The binder, an antibody Fv, covered a surface of helices and loops on a BAR domain-containing protein from a Deltaproteobacteria bacterium. Lysines and glutamates were plentiful there, alongside a helical stretch of small and hydrophobic residues.

Target: MSERMKMLKEVAICADKFPKKTESLGGIATEAFGNKHKAQIKSLENIANTALKVSDVLDYIKRQTGKSEQDKRWKSKQLGERLLNEIREHLKKDRDTVCKRLNITAEENHLEVYLLLIREFVRQVVIHYEYEISKL

Starting design: VH: QVQLVESGPGRVKPSQTLSLTCTVSGDSISKHVSNWNWIRQPAGKELEWIGRIIHFVFTEYNPSLKSRVTISVDRSKNEFSLTLNSVTAADTAVYFCGRILRRLGKAYWGQGTLVTVSS VL: AIQMTQSPSTLSASVGDRVTITCRASQDVGNELAWYQQKPGKAPKLLIYDADKLGSGVPTRFSGSGSGTEFTLTISSLQPDDFASYYCQQDDRTGTFGRGTKVEIK

Predicted complex (target, then binder):
Amino acid sequence: MSERMKMLKEVAICADKFPKKTESLGGIATEAFGNKHKAQIKSLENIANTALKVSDVLDYIKRQTGKSEQDKRWKSKQLGERLLNEIREHLKKDRDTVCKRLNITAEENHLEVYLLLIREFVRQVVIHYEYEISKL
Amino acid sequence: QVQLVESGPGRVKPSQTLSLTCTVSGDSISKHVSNWNWIRQPAGKELEWIGRIIHFVFTEYNPSLKSRVTISVDRSKNEFSLTLNSVTAADTAVYFCGRILRRLGKAYWGQGTLVTVSS
Amino acid sequence: AIQMTQSPSTLSASVGDRVTITCRASQDVGNELAWYQQKPGKAPKLLIYDADKLGSGVPTRFSGSGSGTEFTLTISSLQPDDFASYYCQQDDRTGTFGRGTKVEIK
């Protein structure tokens, strides 16, 4: 109750610092997918919302980026690589920061913080994508 | 529509720094998907991509120019800029700025500005 | 780095001719290939994006085809306005242009 509320508040503080990057990645996604390929970025949001482990999110992005199909939208302006880097590097650091501030040591709670940060990050990318699409 | 205008000195001496500005009008660069490019073309020669700044955060440069080039944005002035260090006569060209949204089938260009590198 | 080999370098044609220009990428680029038209003293104009899609306001006599490493720009019936230079561009990590094809009056 109080411990979970403290966790959620610290995640929200980190998420307030995301907009520069999520705006940029949302813009890249707008160019990559346009209005006609919206499903691909929406699927990432759905996976982030339902994932029980970080690899579910990472594997989706890797699969989309690694496709040898004729339409390389996830490679446009390195969208897939940039999303992987944000999750693996920057959100991982944000997780460690939150866990240190709250003296969280249990691994399942580290995972929960990490998944909450990933969900919020992806949510913001998709919101910026949708907003930019509406202006086209 | 977005309109782009290049401005700069027109002539630069060898070994000095070339600085160009692209002024954007008709809309705010802060409000839109942006992929801001610089290209150049020496007289009678091919187009050469210089680099781009993607959504204010990411830069990518032509490897042949990477050591000498910087692209930056001034959101308060609605401008983005090109800096090219240590110029030689080979850098004499018409320089164009552009907003390129290739996967959306859109490209907006300035009219170009000639820069001559000479003593 | 991806190299773009464009051919021919110069092409002489008459109004009404079918014109074909090719571009070869040194690596598989999927459909990430654009074609530009440029007239002397003017900025380039986007003709084709994603290998085969028309840019905004581009006449339907222009078409693109290909994927992977080989790409073609076709002008089905050349018009007086079409005498210009044409460039392919790969827009992956570094936007590489082909060396261009000048289409001249025969």
């Amino acid at each position: 109750m109080s411990e979970r509320m403290k966790m959620l508040k610290e995640v929200a503080i980190c998420a307030d610092k995301f907009p520069k990057k999520t705006e940029s990645l949302g813009g890249i996604a707008t160019e990559a997918f346009g209005n006609k390929h919206k499903a691909q970025i929406k699927s990432l949001e759905n996976i982030a919302n339902t994932a029980l482990k970080v690899s579910d999110v990472l594997d989706y992005i890797k699969r989309q980026t690694g496709k040898s199909e004729q339409d390389k939208r996830w490679k446009s302006k390195q969208l897939g690589e940039r999303l992987l880097n944000e999750i693996r590097e920057h959100l991982k650091k944000d997780r460690d920061t939150v866990c240190k501030r709250l003296n969280i040591t249990a691994e399942e709670n580290h995972l929960e913080v990490y998944l909450l940060l990933i969900r919020e990050f992806v949510r913001q990318v998709v919101i910026h994508y949708e907003y930019e699409i509406s202006k086209l | 529509q977005v309109q782009l205008v290049e401005s700069g000195p027109g002539r630069v001496k060898p070994s000095q720094t070339l600085s160009l500005t692209c002024t954007v009008s008709g809309d705010s660069i802060s409000k839109h998907v942006s992929n801001w490019n610089w290209i150049r073309q020496p007289a009678g020669k091919e187009l050469e991509w210089i680099g781009r700044i993607i959504h204010f955060v990411f830069t990518e440069y032509n490897p042949s120019l990477k050591s000498r080039v910087t692209i930056s944005v001034d959101r308060s002035k609605n401008e983005f800029s090109l800096t090219l260090n240590s110029v030689t006569a080979a850098d004499t060209a018409v320089y164009f700025c552009g907003r390129i949204l290739r996967r959306l089938g859109k490209a907006y260009w300035g009219q170009g500005t000639l820069v001559t590198v000479s003593s | 780095a991806i190299q773009m080999t464009q051919s021919p370098s110069t092409l002489s044609a008459s109004v009404g001719d079918r014109v074909t220009i090719t571009c070869r990428a040194s690596q598989d680029v999927g459909n990430e290939l654009a074609w530009y038209q440029q007239k002397p003293g003017k900025a380039p104009k986007l003709l084709i994006y994603d290998a085969d899609k028309l840019g905004s306001g581009v006449p339907t006599r222009f078409s693109g085809s290909g994927s992977g490493t080989e790409f073609t720009l076709t002008i089905s019936s050349l018009q007086p306005d079409d005498f210009a230079s044409y460039y392919c561009q790969q827009d992956d990590r570094t936007g590489t242009f082909g060396r261009g094809t000048k289409v001249e009056i025969k």

Structures and outcomes were all computed, with binding judged from predicted complexes rather than measured. HC and LC mark the binder's heavy and light chains, each numbered sequentially, and residues without a chain label belong to the target. Each candidate was made from the best design so far, called the reference, and compared with it.

## Candidate 1: HC V33H + HC H55N

HC V33, in CDR-H1, lay against G27 and E132. HC H55, in CDR-H2, touched S24, G27 and I28 and made a backbone hydrogen bond to S24. Changing both ranked far lower, and the model could not place the binder reliably. Either change may have spoiled the fit against the helix.

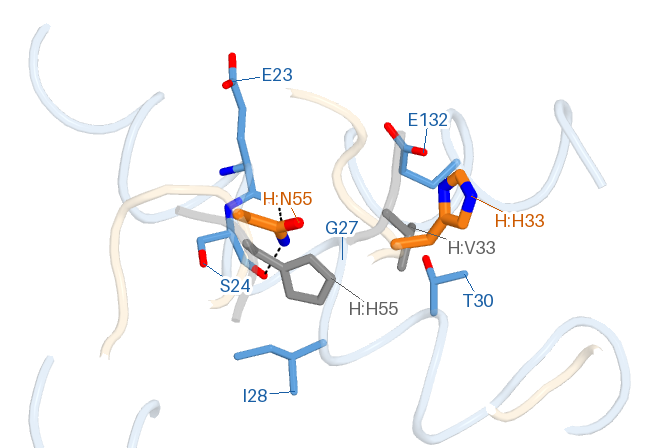
HC V33H + HC H55N near S24, G27, I28 and E132, with old side chains in gray, new ones in orange and target residues in blue. Each close-up shows one of several predicted models, with close polar atoms joined by dashes; the description keeps to bonds found in a majority of the models.

## Candidate 2: HC H55F

Phenylalanine replaced the same histidine beside S24, G27 and I28. By the model, this candidate was far less likely to bind, and its placement was uncertain. The site may have needed the smaller size or the polar nitrogens of the histidine ring.

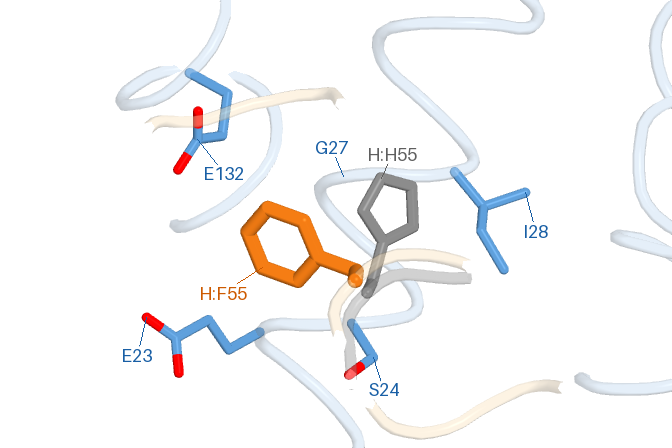
HC H55F beside E23, S24, G27 and I28.

## Candidate 3: LC N31L

In CDR-L1, LC N31 rested on D71 and shared a backbone-to-backbone hydrogen bond with Q70. Leucine was computed to be strongly unfavorable, and no dependable complex emerged. Asparagine can adopt backbone shapes that leucine tolerates poorly, so the loop's conformation may have suffered.

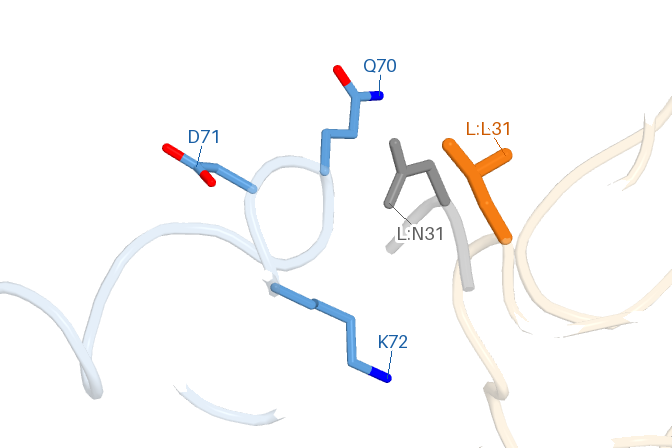
LC N31L beside Q70, D71 and K72.

## Candidate 4: HC I54K + HC F58Q

Within CDR-H2, HC I54 contacted I28 and K77, while HC F58 covered S24, L25, I28 and R82. The pair of changes ranked far lower and left the binder's position unresolved. Losing hydrophobic cover and placing a lysine near K77 were both plausible costs.

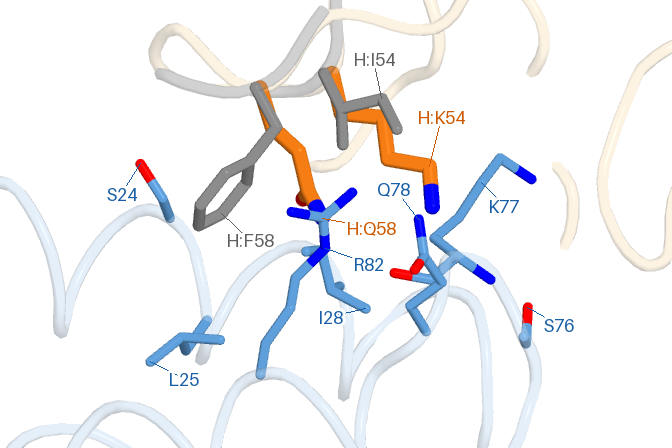
HC I54K + HC F58Q, laid onto the earlier design's pose, near L25, I28, K77 and R82.

## Candidate 5: LC D92Y

LC D92, in CDR-L3, only grazed K75. With tyrosine there, the candidate ranked higher and became the reference.

The tyrosine lay against K72, K75 and S76, and its backbone hydrogen-bonded to that of K77. K77 also gained a salt bridge with LC E32 and a backbone hydrogen bond from LC D91, while LC D28 traded its hydrogen bond to K72 for packing. The long hydrocarbon portions of lysines can support an aromatic ring, which probably helped seat the light chain on this loop.

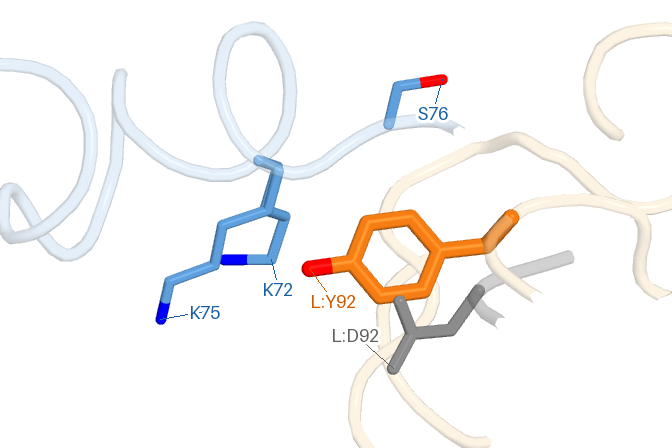
LC D92Y with K72, K75 and S76.

## Candidate 6: HC F58L + HC L104I

HC F58 sat on S24, L25, I28 and R82, and HC L104, in CDR-H3, touched L136. Together the changes were computed to be highly unfavorable, yielding no trustworthy arrangement. Both kept hydrophobic character, which suggested that shape mattered at one or both positions.

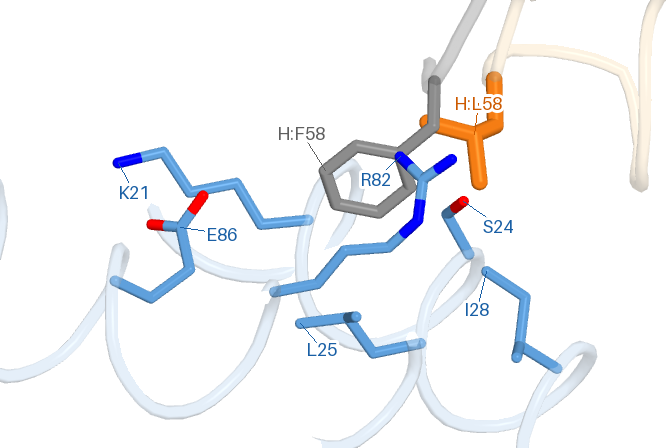
HC F58L near S24, L25, I28 and R82.

## Candidate 7: HC F58L + LC Y92T

Leucine again replaced the ring over L25 and R82, while threonine replaced the tyrosine on K72, K75 and S76. The model found binding far less likely and settled on no clear complex. Removing aromatic surface from both chains probably cost packing, though the effects could not be separated.

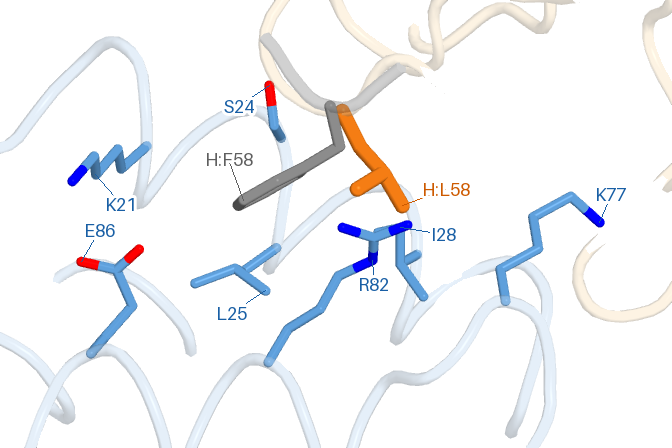
HC F58L, laid onto the earlier design's pose, with L25, I28, K77 and R82.

## Candidate 8: HC E60V + HC R102K

HC E60, in CDR-H2, formed a salt bridge with R82. HC R102, in CDR-H3, hydrogen-bonded to the backbone of E31 and lay near the like charge of K77. This candidate ranked lower.

Valine hardly reached R82, and lysine lost the hydrogen bond while remaining near K77. A new hydrogen bond from HC H55 to E23 apparently did not make up for these losses.

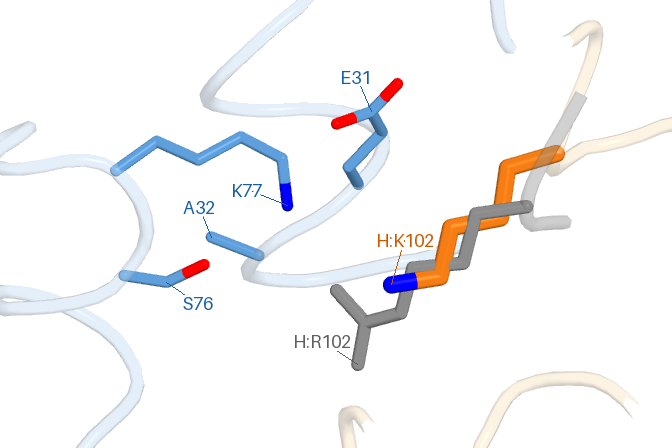
HC R102K near E31, A32 and K77.

## Candidate 9: HC V33A + HC F58D

Alanine shortened HC V33, which touched E132, and aspartate replaced HC F58 over S24, L25, I28 and R82. The result ranked far below the reference. No reliable structure was available to explain it, but both changes removed nonpolar surface that may have supported the interface.

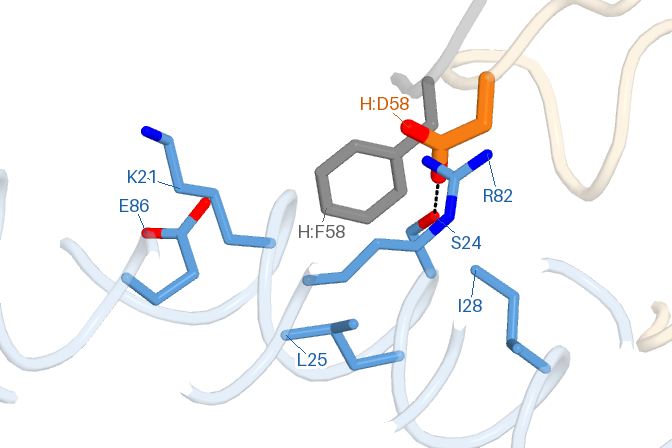
HC F58D near K21, S24, L25 and R82.

## Candidate 10: HC N35D + HC R103P

HC N35, in CDR-H1, hydrogen-bonded to E31. HC R103, in CDR-H3, bonded to the backbone of E31 and touched both E31 and L136. The candidate ranked about level with the reference and was not carried forward.

Proline preserved the packing. Aspartate formed a salt bridge with K77 but sat near the negative E31, and K77 lost its bonds to LC E32 and LC D91. Gains and losses may have cancelled.

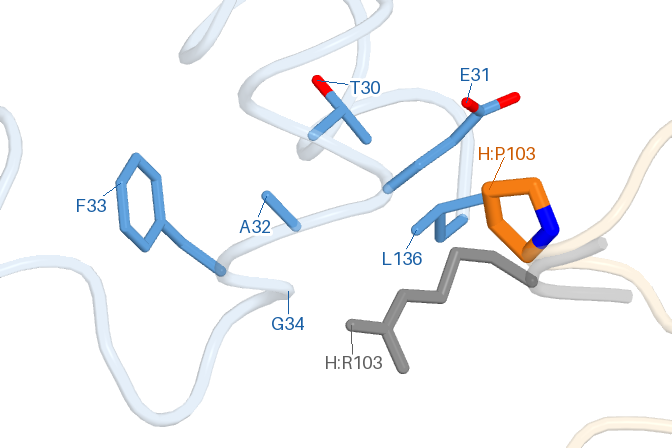
HC R103P beside T30, E31 and L136.

## Candidate 11: HC H32R + LC E32F

HC H32, in CDR-H1, brushed K135. LC E32, in CDR-L1, had a hydrogen bond to S76 and a salt bridge with K77. The changes were computed to be favorable, and both entered the reference.

Arginine lay against K135, and phenylalanine against K72 and S76. The added packing seemed to outweigh the loss of polar bonds, including the salt bridge from LC D91 to K77, although neither change could be credited alone.

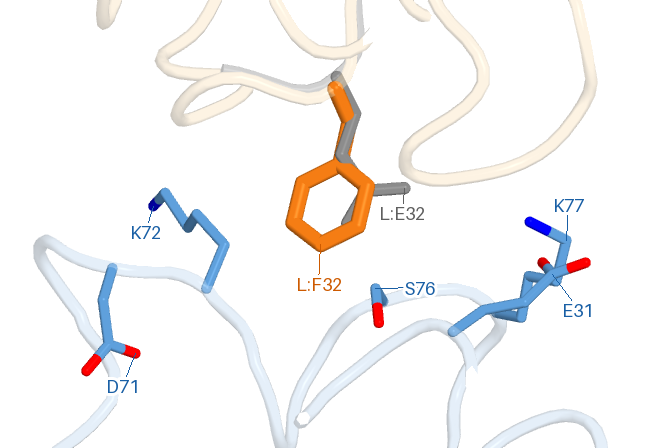
LC E32F with K72, S76 and K77.

## Candidate 12: HC V33A + HC F58W

HC V33 now touched G27 and E132, with a backbone hydrogen bond to the latter, and HC F58 touched S24, L25 and R82. Shrinking one and enlarging the other made binding less likely, by the model.

Alanine retained only the backbone bond, and tryptophan kept L25 and R82 but lost S24. LC R93 also left Q78, though LC D91 regained its salt bridge with K77. Reduced packing was a likely cause.

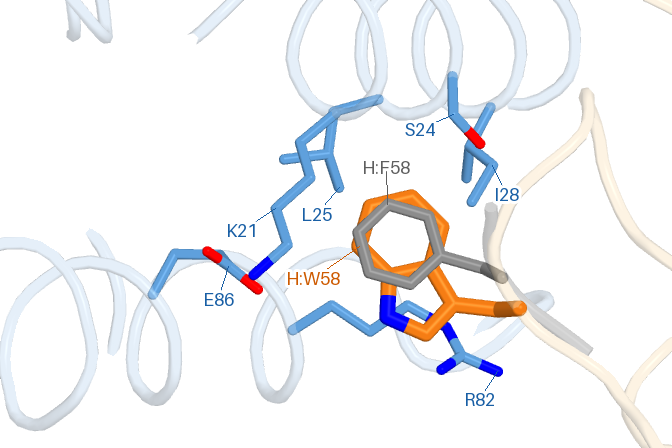
HC F58W near S24, L25 and R82.

## Candidate 13: HC F58D

Here the only change was aspartate for the phenylalanine on S24, L25 and R82. It ranked lower.

Aspartate made salt bridges with K21 and R82, hydrogen-bonded to S24 and touched I28, but no longer reached L25. Stripping water from a charged group is costly, and these bonds probably could not both repay that cost and replace the ring's packing.

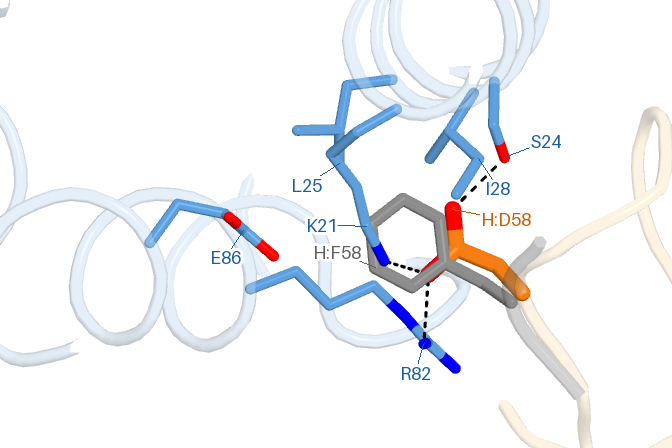
HC F58D with K21, S24, I28 and R82.

## Candidate 14: HC V33Y + HC R103T

HC V33 rested on G27 and E132. HC R103 hydrogen-bonded to the backbone of T30, E31 and A32 and also reached L136. This pair ranked higher and was adopted as the reference.

Tyrosine kept the valine's contacts, extended over S24, I28 and E31, and hydrogen-bonded to E31. Threonine still touched T30 and E31 but lost the backbone bonds and L136. Elsewhere, HC H55 bonded to E23, LC F32 reached A32, and LC D91 recovered its salt bridge with K77. The absence of a side chain on G27 plausibly left room for a large ring, but neither change was tested alone.

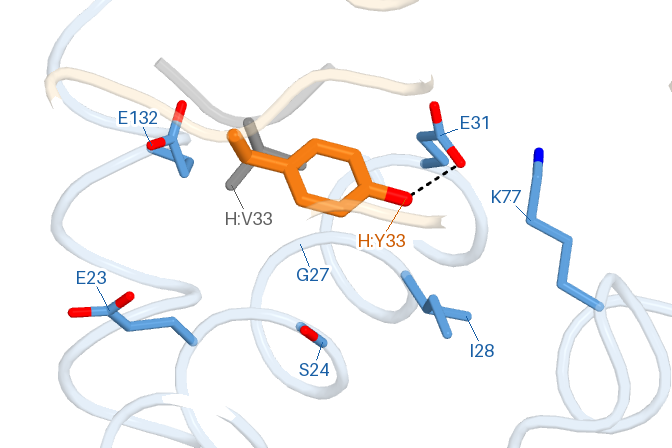
HC V33Y with S24, G27, I28, E31 and E132.

## Candidate 15: HC R32H + HC F58T

HC R32 formed a salt bridge with E132 and lay against K135 despite their like charges, while HC F58 covered S24, L25 and R82. The combination was computed to be strongly unfavorable.

Histidine lost the salt bridge and scarcely met K135. Threonine hydrogen-bonded to S24 and touched R82 but missed L25. Either loss may have contributed.

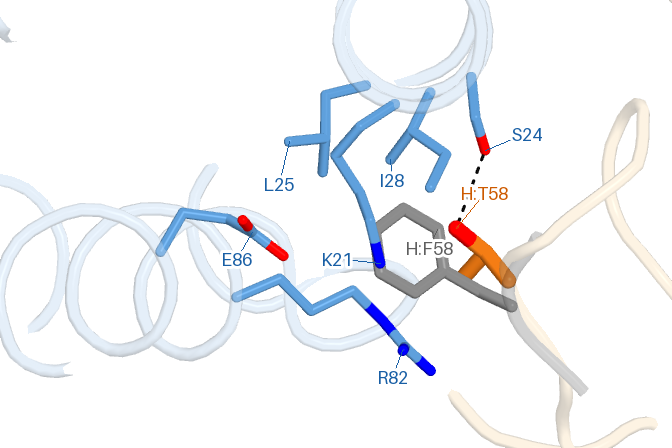
HC F58T near S24, L25 and R82.

## The final design and what the predictions favored

Candidate 14 was the best overall and ranked far higher than the start. It carried HC H32R + HC V33Y + HC R103T + LC E32F + LC D92Y.

Final design: VH: QVQLVESGPGRVKPSQTLSLTCTVSGDSISKRYSNWNWIRQPAGKELEWIGRIIHFVFTEYNPSLKSRVTISVDRSKNEFSLTLNSVTAADTAVYFCGRILRTLGKAYWGQGTLVTVSS VL: AIQMTQSPSTLSASVGDRVTITCRASQDVGNFLAWYQQKPGKAPKLLIYDADKLGSGVPTRFSGSGSGTEFTLTISSLQPDDFASYYCQQDYRTGTFGRGTKVEIK

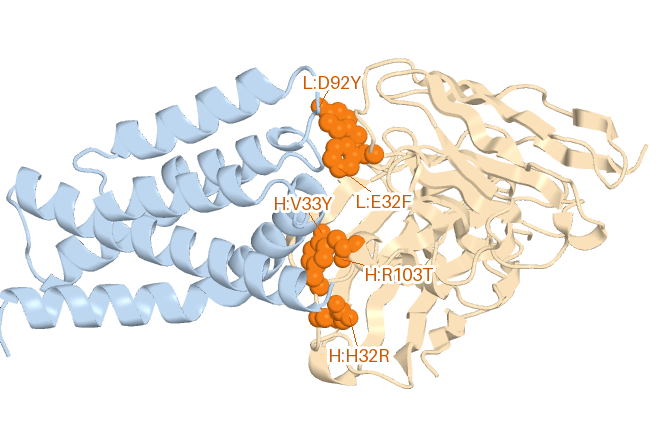
The final complex, with the target in pale blue, the binder in pale orange and side chains that differ from the start as orange spheres.

The predictions favored aromatic side chains on two patches. On the helix from S24 to E31, these were HC Y33 and HC F58, accompanied by hydrophobic HC I54 and the polar ring of HC H55. On the loop from K72 to K77, they were LC F32 and LC Y92, the latter being the only gain traced to a single change. Around them, the favored design paired complementary charges: HC R32 with E132, HC E60 with R82, LC D91 with K77 and LC R93 with E81. HC N35 and HC R102 supplied hydrogen bonds to E31, while HC position 103 appeared to tolerate smaller residues.

The predictions argued against phenylalanine at HC position 55, leucine at LC position 31, and changing HC E60 and HC R102 together to valine and lysine. Every candidate that replaced HC F58 also ranked lower, although only aspartate was tested alone. At that position, the model preferred a phenyl ring against L25 to added salt bridges.